# Substitutions in a minibinder against Pseudomonas prophage PssSM-01

The target is a protein sequence from the Pseudomonas prophage PssSM-01.

Target sequence: MTAAYSTEDDEQQIQASALSYLRKFQPMHPENDQILFCKTVNYLISAYALSIPTAQKLVSRAYGELKINDERCRLDLGASTEHLAVITDPENGMTWAVPIKAIVDRVIEAPDNCRMRLV

Starting binder sequence: SKKKEKEKKRLRREIKKLIYQIIFLFKGLQGILKDPDNSEQNIKMAKAAIKQIKEDIKELKKVIKELKKV

Computed backbone of the complex, before any changes:
């Protein structure tokens, strides 16, 4: 069954490689997740000949796995909407609002006006 | 019931994971946009990050709706 190897199984193995990379190099970039993201994406592209969209998908999933083992945060269902996720850290009572709409409006749906301009 | 509480916990973990995924993609996009190099690869990187953020937001909305049903 040489051709039965599924794309999902390949992605899971590559995602695990991204997770290992993140664990190794996050301490070297403790305050700069921007650099960590780009380095990890470039590592996957180079090591596995991935397309950019696939590499970014797997890196983001690996980061989610890295952070999920911190069980401190929880979603406030009563305060959350389809446009705003409200997260509470029960250890210190701090509340964060993740502005899903603002991310979409400011970054995704914004008019192209500077560094995102295509020639 | 215990079964419902397990399912709520699973969905809450999935939501938390998706939020971290979106935040990491957003930080990556910020790094790409700060880079003065407007190379074709940087443009492709930025476009892909935006697309993945949109897909993850759609999935997040879906999982939130599913949690409310439980």
């Amino acid at each position: 069954m040489t051709a039965a190897y599924s794309t999902e199984d390949d992605e899971q193995q590559i995602q695990a490689s991204a997770l290992s990379y993140l664990r190794k190099f996050q301490p070297m970039h403790p305050e700069n997740d921007q650099i960590l993201f780009c380095k990890t994406v470039n590592y996957l592209i180079s090591a596995y000949a991935l397309s950019i969209p696939t590499a970014q998908k797997l890196v983001s999933r690996a980061y989610g796995e890295l952070k999920i083992n911190d069980e401190r945060c929880r979603l406030d269902l009563g305060a959350s909407t389809e446009h705003l996720a409200v997260i509470t850290d029960p250890e210190n009572g701090m509340t964060w609002a993740v502005p899903i709409k603002a991310i979409v409006d400011r970054v995704i749906e914004a008019p192209d006006n500077c560094r995102m301009r295509l020639v | 019931s215990k079964k419902k509480e397990k399912e709520k916990k699973r969905l809450r973990r999935e939501i938390k994971k998706l939020i971290y995924q979106i935040i990491f993609l957003f930080k990556g996009l910020q790094g790409i946009l700060k880079d003065p190099d407007n190379s074709e690869q940087n443009i492709k990187m930025a476009k892909a990050a935006i697309k993945q953020i949109k897909e993850d937001i759609k999935e997040l909305k879906k999982v939130i709706k599913e949690l409310k049903k439980v």

The structures and binding effects described here are all computed, so treat them as plausible estimates rather than measurements.

Variant 1. The substitution is F to M at position 24, in the binder's first helix, where the phenylalanine nestles among target residues L22, D33, L36, F37, V59 and Y63. The model suggests that this leaves affinity far lower than that of the parent, meaning the best design so far. Methionine reaches only L36, F37 and Y63, and binder M45 also loses touch with target V41. A thin, flexible chain probably cannot fill this largely hydrophobic pocket as a broad aromatic ring does, so F24 stays.

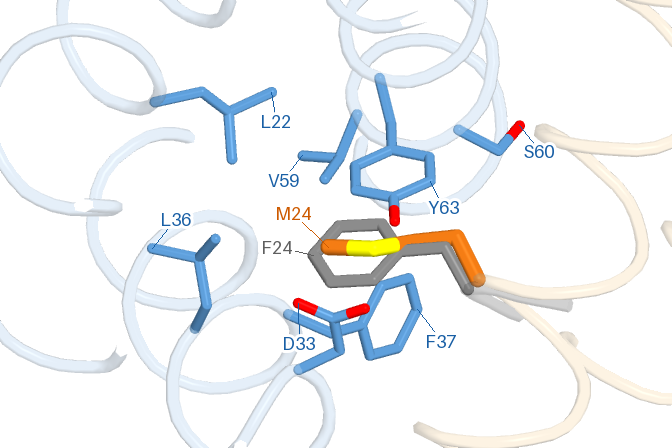
F to M at position 24 among target L22, D33, L36, F37, V59 and Y63, with the old side chain in gray, the new one in orange and target residues in blue. Throughout, dashed lines are the polar contacts of just the one model drawn; a bond that most other predictions lack is treated as absent in the text.

Variant 2. K to R at position 9 changes a lysine in the first helix that has no lasting contact with the target. Predicted affinity for this variant stays about the same. Arginine finds no steady partner either, and exchanging one positive side chain for another away from the interface presumably alters little. The parent keeps K9.

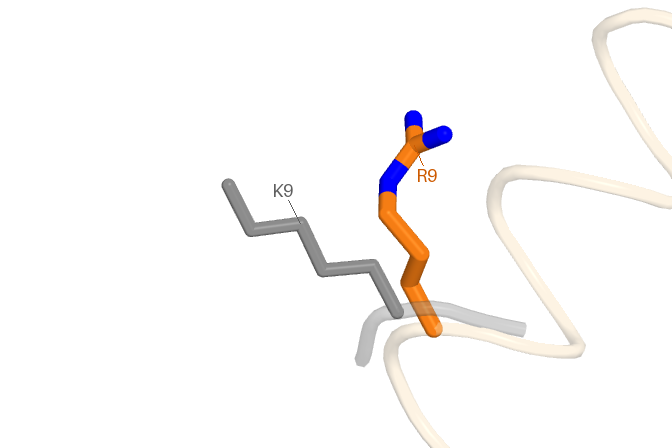
K to R at position 9, with no target residue near enough to be drawn.

Variant 3. L to Y at position 29 replaces a leucine in the first helix that rests against target V107. Judged against the parent, this variant's predicted hold on the target is far looser. The modelled placement is too uncertain to say what the tyrosine touches. One possibility is that a larger ring with a polar hydroxyl fits poorly in a space suited to leucine, but no contacts confirm this. L29 is retained.

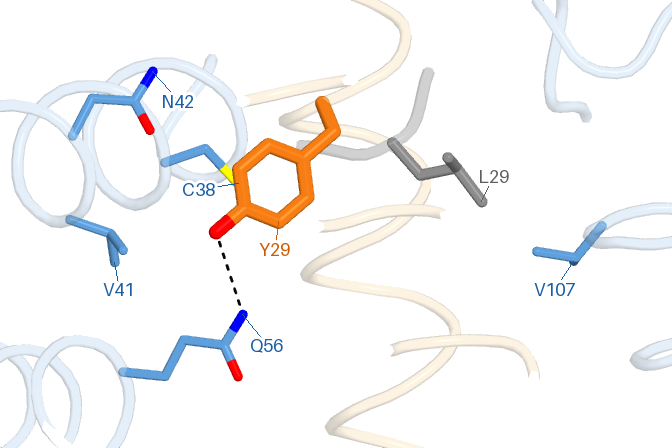
L to Y at position 29, shown with target C38, V41, N42, Q56 and V107.

Variant 4. L to M at position 25 alters a residue of the first helix that lies against target F37 and S60. Computationally, the binder carrying methionine binds less favorably than the parent. The new side chain keeps both neighbors and extends to target Q56, so lost contacts do not explain the result. Branched leucine may fit more snugly beside F37, or methionine may give up more freedom of motion on binding. The substitution is dropped.

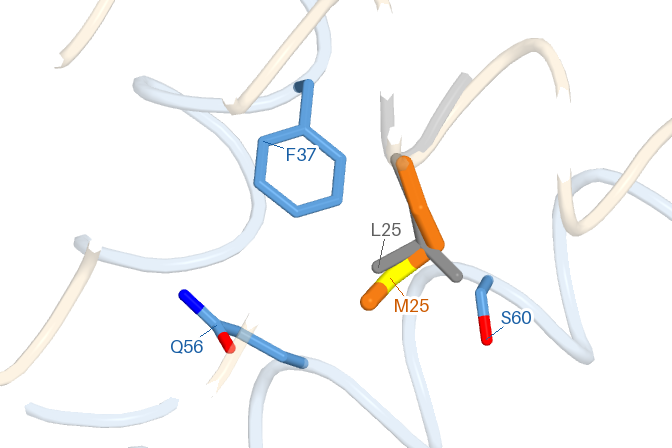
L to M at position 25, shown with target F37, Q56 and S60.

Variant 5. D to E at position 35 lengthens an acidic residue in the loop between the binder's helices, where aspartate has no stable target partner. The variant is expected to associate with the target about as readily as the parent. Glutamate likewise makes no persistent contact, and although binder K16 loses its packing against target C73, there is no evident cost. The same charge on a slightly longer arm seems to make little difference here, and D35 remains.

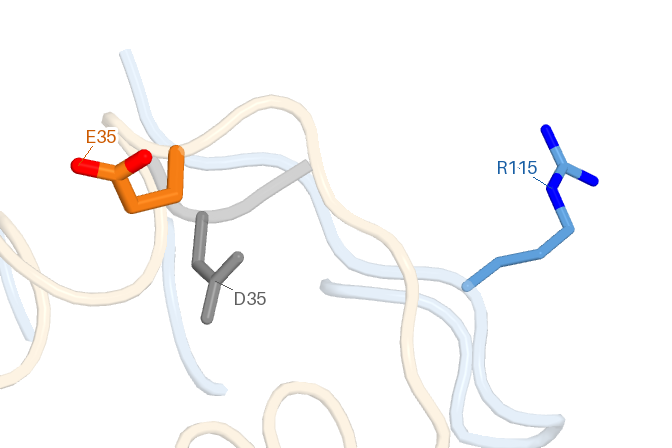
D to E at position 35, shown with target R115.

Variant 6. I to W at position 19 puts a large aromatic side chain in the first helix, where isoleucine meets the target's strand residues A85 and I87. The predicted verdict is a roughly equivalent binder. Tryptophan preserves those contacts and also reaches target V98 and I100. This hydrophobic surface apparently has room for more bulk, though the cost of accommodating the ring may cancel the benefit of covering more of it. The parent keeps I19.

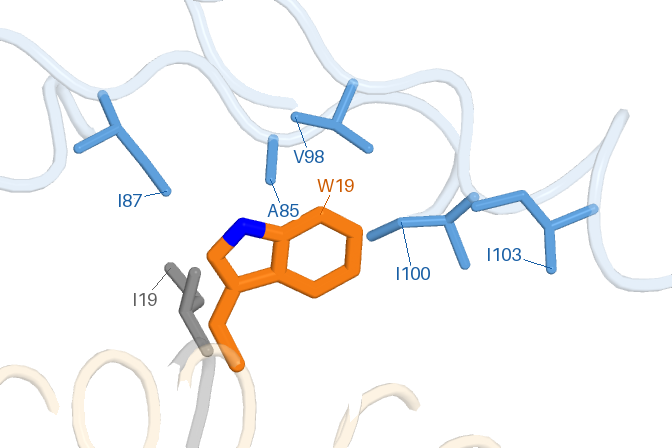
I to W at position 19, shown with target A85, I87, V98, I100 and I103.

Variant 7. G to I at position 28 adds a branched side chain to the first helix at a point where glycine only grazes target F37 and C38. The model suggests that affinity ends up far lower than before. Isoleucine does press against F37 and C38, but binder F24, one helical turn away, loses target L22, D33 and L36 while picking up S60. The added bulk probably acts as a wedge that shifts F24 out of its pocket, so a local gain is paid for at a more important site. G28 stays.

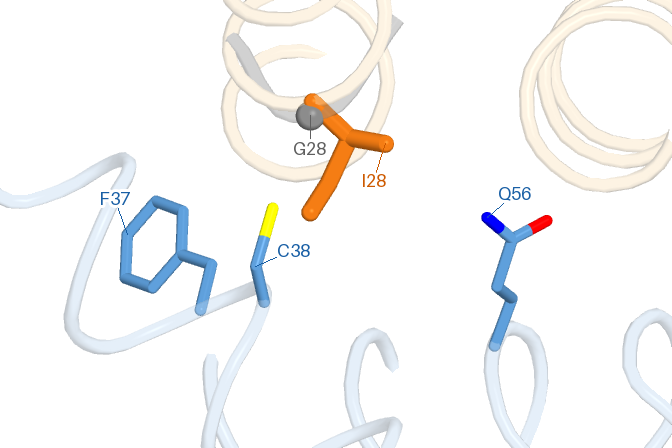
G to I at position 28, shown with target F37, C38 and Q56.

Variant 8. I to L at position 64 moves the branch point of a side chain in the second helix that has no consistent contact with the target. Predicted affinity for this variant drops sharply. No reliable bound arrangement emerges for the leucine, so contacts cannot account for the drop. The isoleucine might help the binder's helices fit together, which would let even a conservative change disturb the binding face, but that is conjecture. I64 is retained.

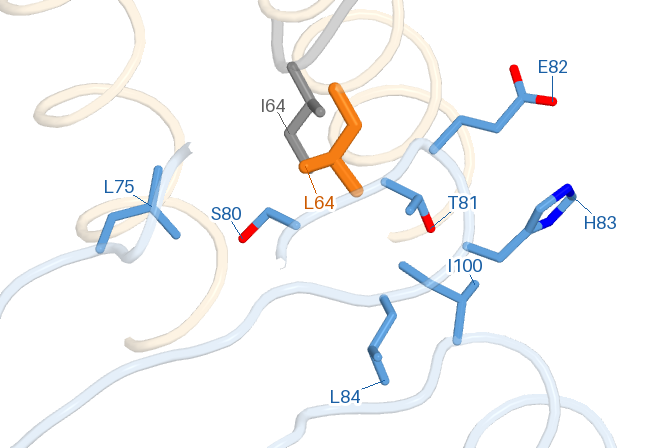
I to L at position 64, shown with target L75, S80, T81, E82, H83, L84 and I100.

Variant 9. R to Y at position 13 replaces an arginine in the first helix that leans on target I68. Compared with the parent, the variant has a looser modelled grip on the target. Tyrosine still touches I68, so the packing partner alone offers no explanation. Arginine's flexibility and positive charge may be better suited to a region that includes the target's polar N69 and acidic E71. The parent keeps R13.

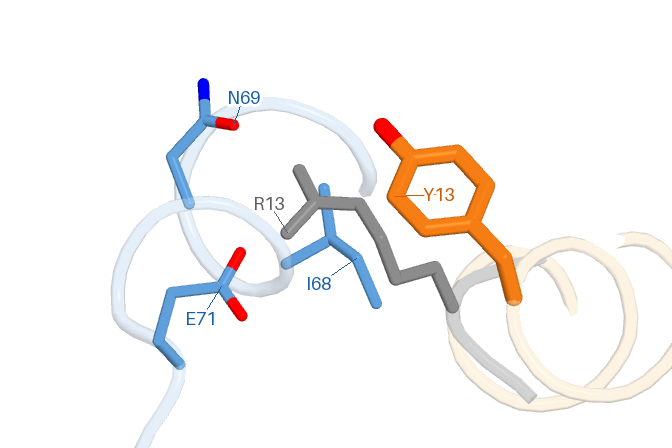
R to Y at position 13, shown with target I68, N69 and E71.

Variant 10. D to W at position 35 exchanges the binder's loop aspartate, which has no steady hold on the target, for a large uncharged ring system. In the computation, this binder binds comparably to the parent. Tryptophan does not settle against the target either. Since glutamate is also tolerated, the side chain here probably lies clear of the interface, where its size and charge matter little. The substitution is not carried forward.

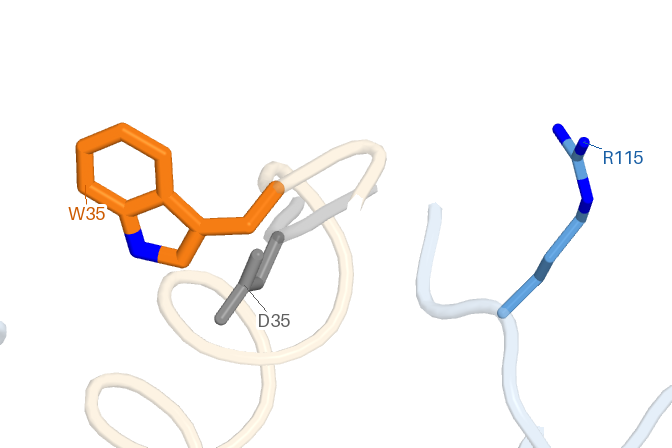
D to W at position 35, shown with target R115.

Variant 11. Y to E at position 20 puts an acid in the first helix where tyrosine lies against target Y63 and K67. The variant is predicted to associate far less readily than the parent. Glutamate touches the same residues, and binder K17 gains a contact with target I68, but no salt bridge to K67 appears. The tyrosine ring likely gives Y63 and the hydrocarbon stem of K67 a broad surface that a smaller, strongly hydrated side chain cannot supply. Y20 stays.

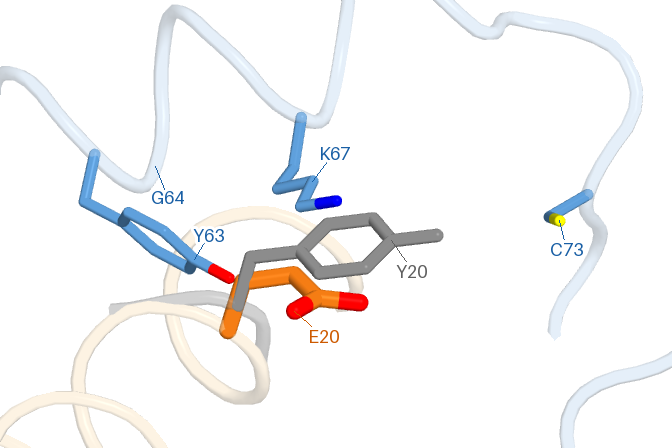
Y to E at position 20, shown with target Y63, G64, K67 and C73.

Variant 12. Q to N at position 52 shortens an amide side chain in the second helix, where glutamine rests against target K57. The computed verdict is an improved binder. Asparagine keeps the K57 contact and forms hydrogen bonds to target Q56 and the backbone of target P53, while binder A48 gains packing against target I52. The shorter chain probably holds the amide at a suitable distance from these partners and may let the helix sit closer. This variant becomes the parent, and N52 is carried forward.

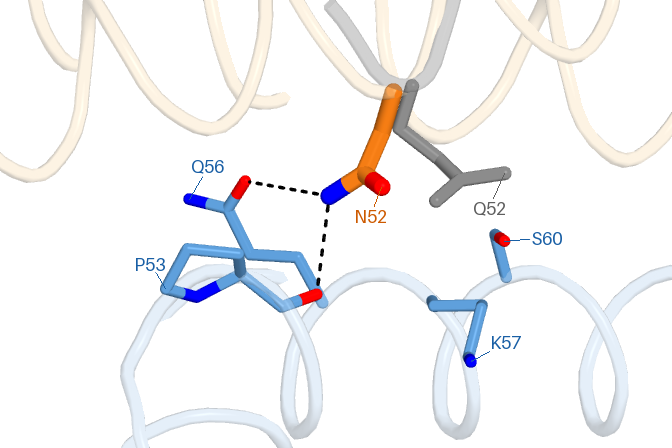
Q to N at position 52, shown with target P53, Q56, K57 and S60.

Variant 13. F to I at position 26 removes an aromatic ring from the first helix that, in the new parent, touches target I103. The model suggests that this leaves affinity about where it was. Isoleucine also meets I103, while binder L33 loses a contact with target R115. A branched hydrophobic side chain seems to serve this spot about as well as a ring. With nothing clearly gained, F26 remains.

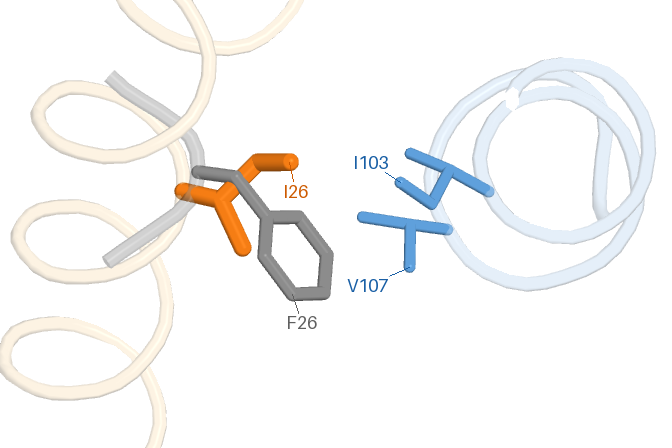
F to I at position 26, shown with target I103 and V107.

Variant 14. K to A at position 27 trims a lysine in the first helix that both lies against target D33 and forms a salt bridge with it. Predicted affinity for this variant goes up. Alanine still touches D33 but cannot form the salt bridge, so the contacts do not explain the gain. Immobilizing lysine and stripping away its water may cost more than the charge pair returns, and alanine also tends to stabilize helices. The variant, carrying both A27 and N52, becomes the parent.

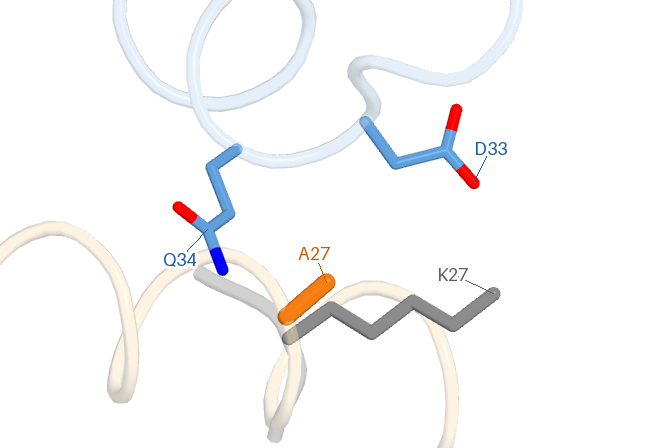
K to A at position 27, shown with target D33 and Q34.

Variant 15. K to N at position 34 changes the end of the binder's first helix, where lysine makes a hydrogen bond to the target's Q34. Judged against the parent, the predicted hold is neither noticeably firmer nor looser. The shorter asparagine loses the hydrogen bond and only brushes Q34. That bond probably contributes little, as is common where water can satisfy the same groups. The parent keeps K34.

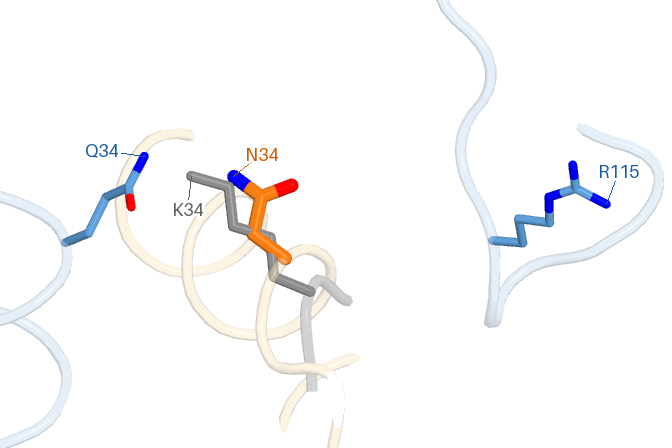
K to N at position 34, shown with target Q34 and R115.

Variant 16. K to R at position 9 is now made in the parent carrying A27 and N52, where this lysine of the first helix still has no regular target partner. Computationally, the arginine variant binds about as well as the parent. Arginine again makes no lasting contact, which supports the view that the choice between these basic residues is unimportant here. K9 stays.

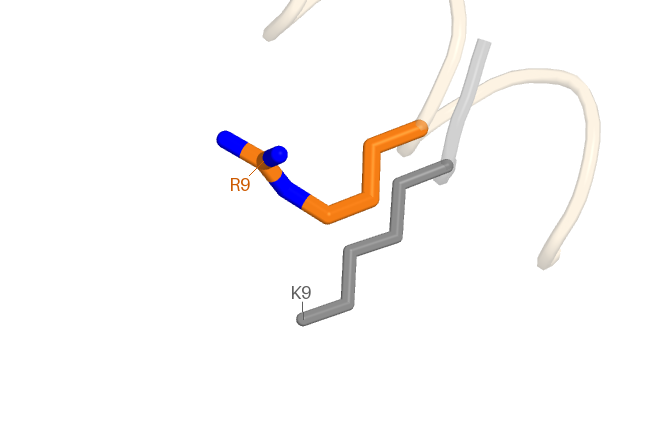
K to R at position 9, with no target residue within drawing range.

The best design overall is variant 14, which combines Q to N at position 52 with K to A at position 27. It is predicted to bind better than the starting design, and its interface is modelled with confidence.

Final binder sequence: SKKKEKEKKRLRREIKKLIYQIIFLFAGLQGILKDPDNSEQNIKMAKAAIKNIKEDIKELKKVIKELKKV

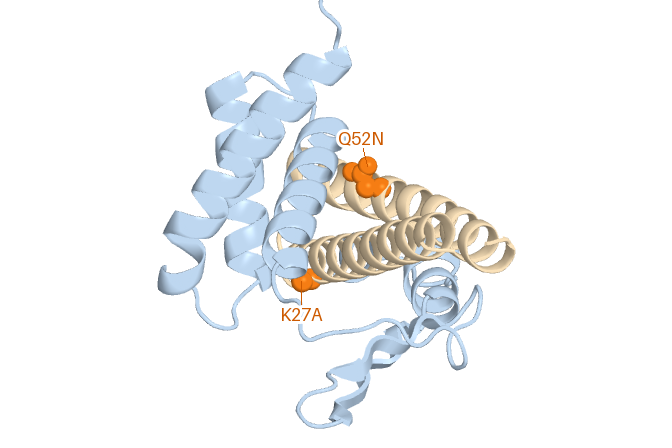
The whole final complex, with the target in pale blue, the binder in pale orange and the substituted side chains A27 and N52 as orange spheres.

The predictions favor a binder whose first helix fits closely against the target's hydrophobic surface. Binder F24 supplies an aromatic ring for the pocket lined by target L22, L36, F37, V59 and Y63, and binder Y20 supplies another beside target Y63 and K67. Around these, the model prefers leucine at binder positions 25 and 29, arginine at 13, and glycine at 28, where there appears to be little room. Binder positions 19 and 26 are more forgiving, each accepting isoleucine or the aromatic residue tried there.

At the polar sites, the predictions favor shorter side chains in two places: asparagine at binder position 52, which hydrogen bonds to target Q56 and the P53 backbone, and alanine at position 27, even at the price of a salt bridge to target D33. The substitutions tried at binder positions 9, 34 and 35 make little predicted difference. The changes the model most disfavors are replacing the ring at 20 with an acid or the ring at 24 with a flexible chain, adding bulk at 28 or 29, and swapping I64 for leucine, even though that isoleucine has no steady contact with the target.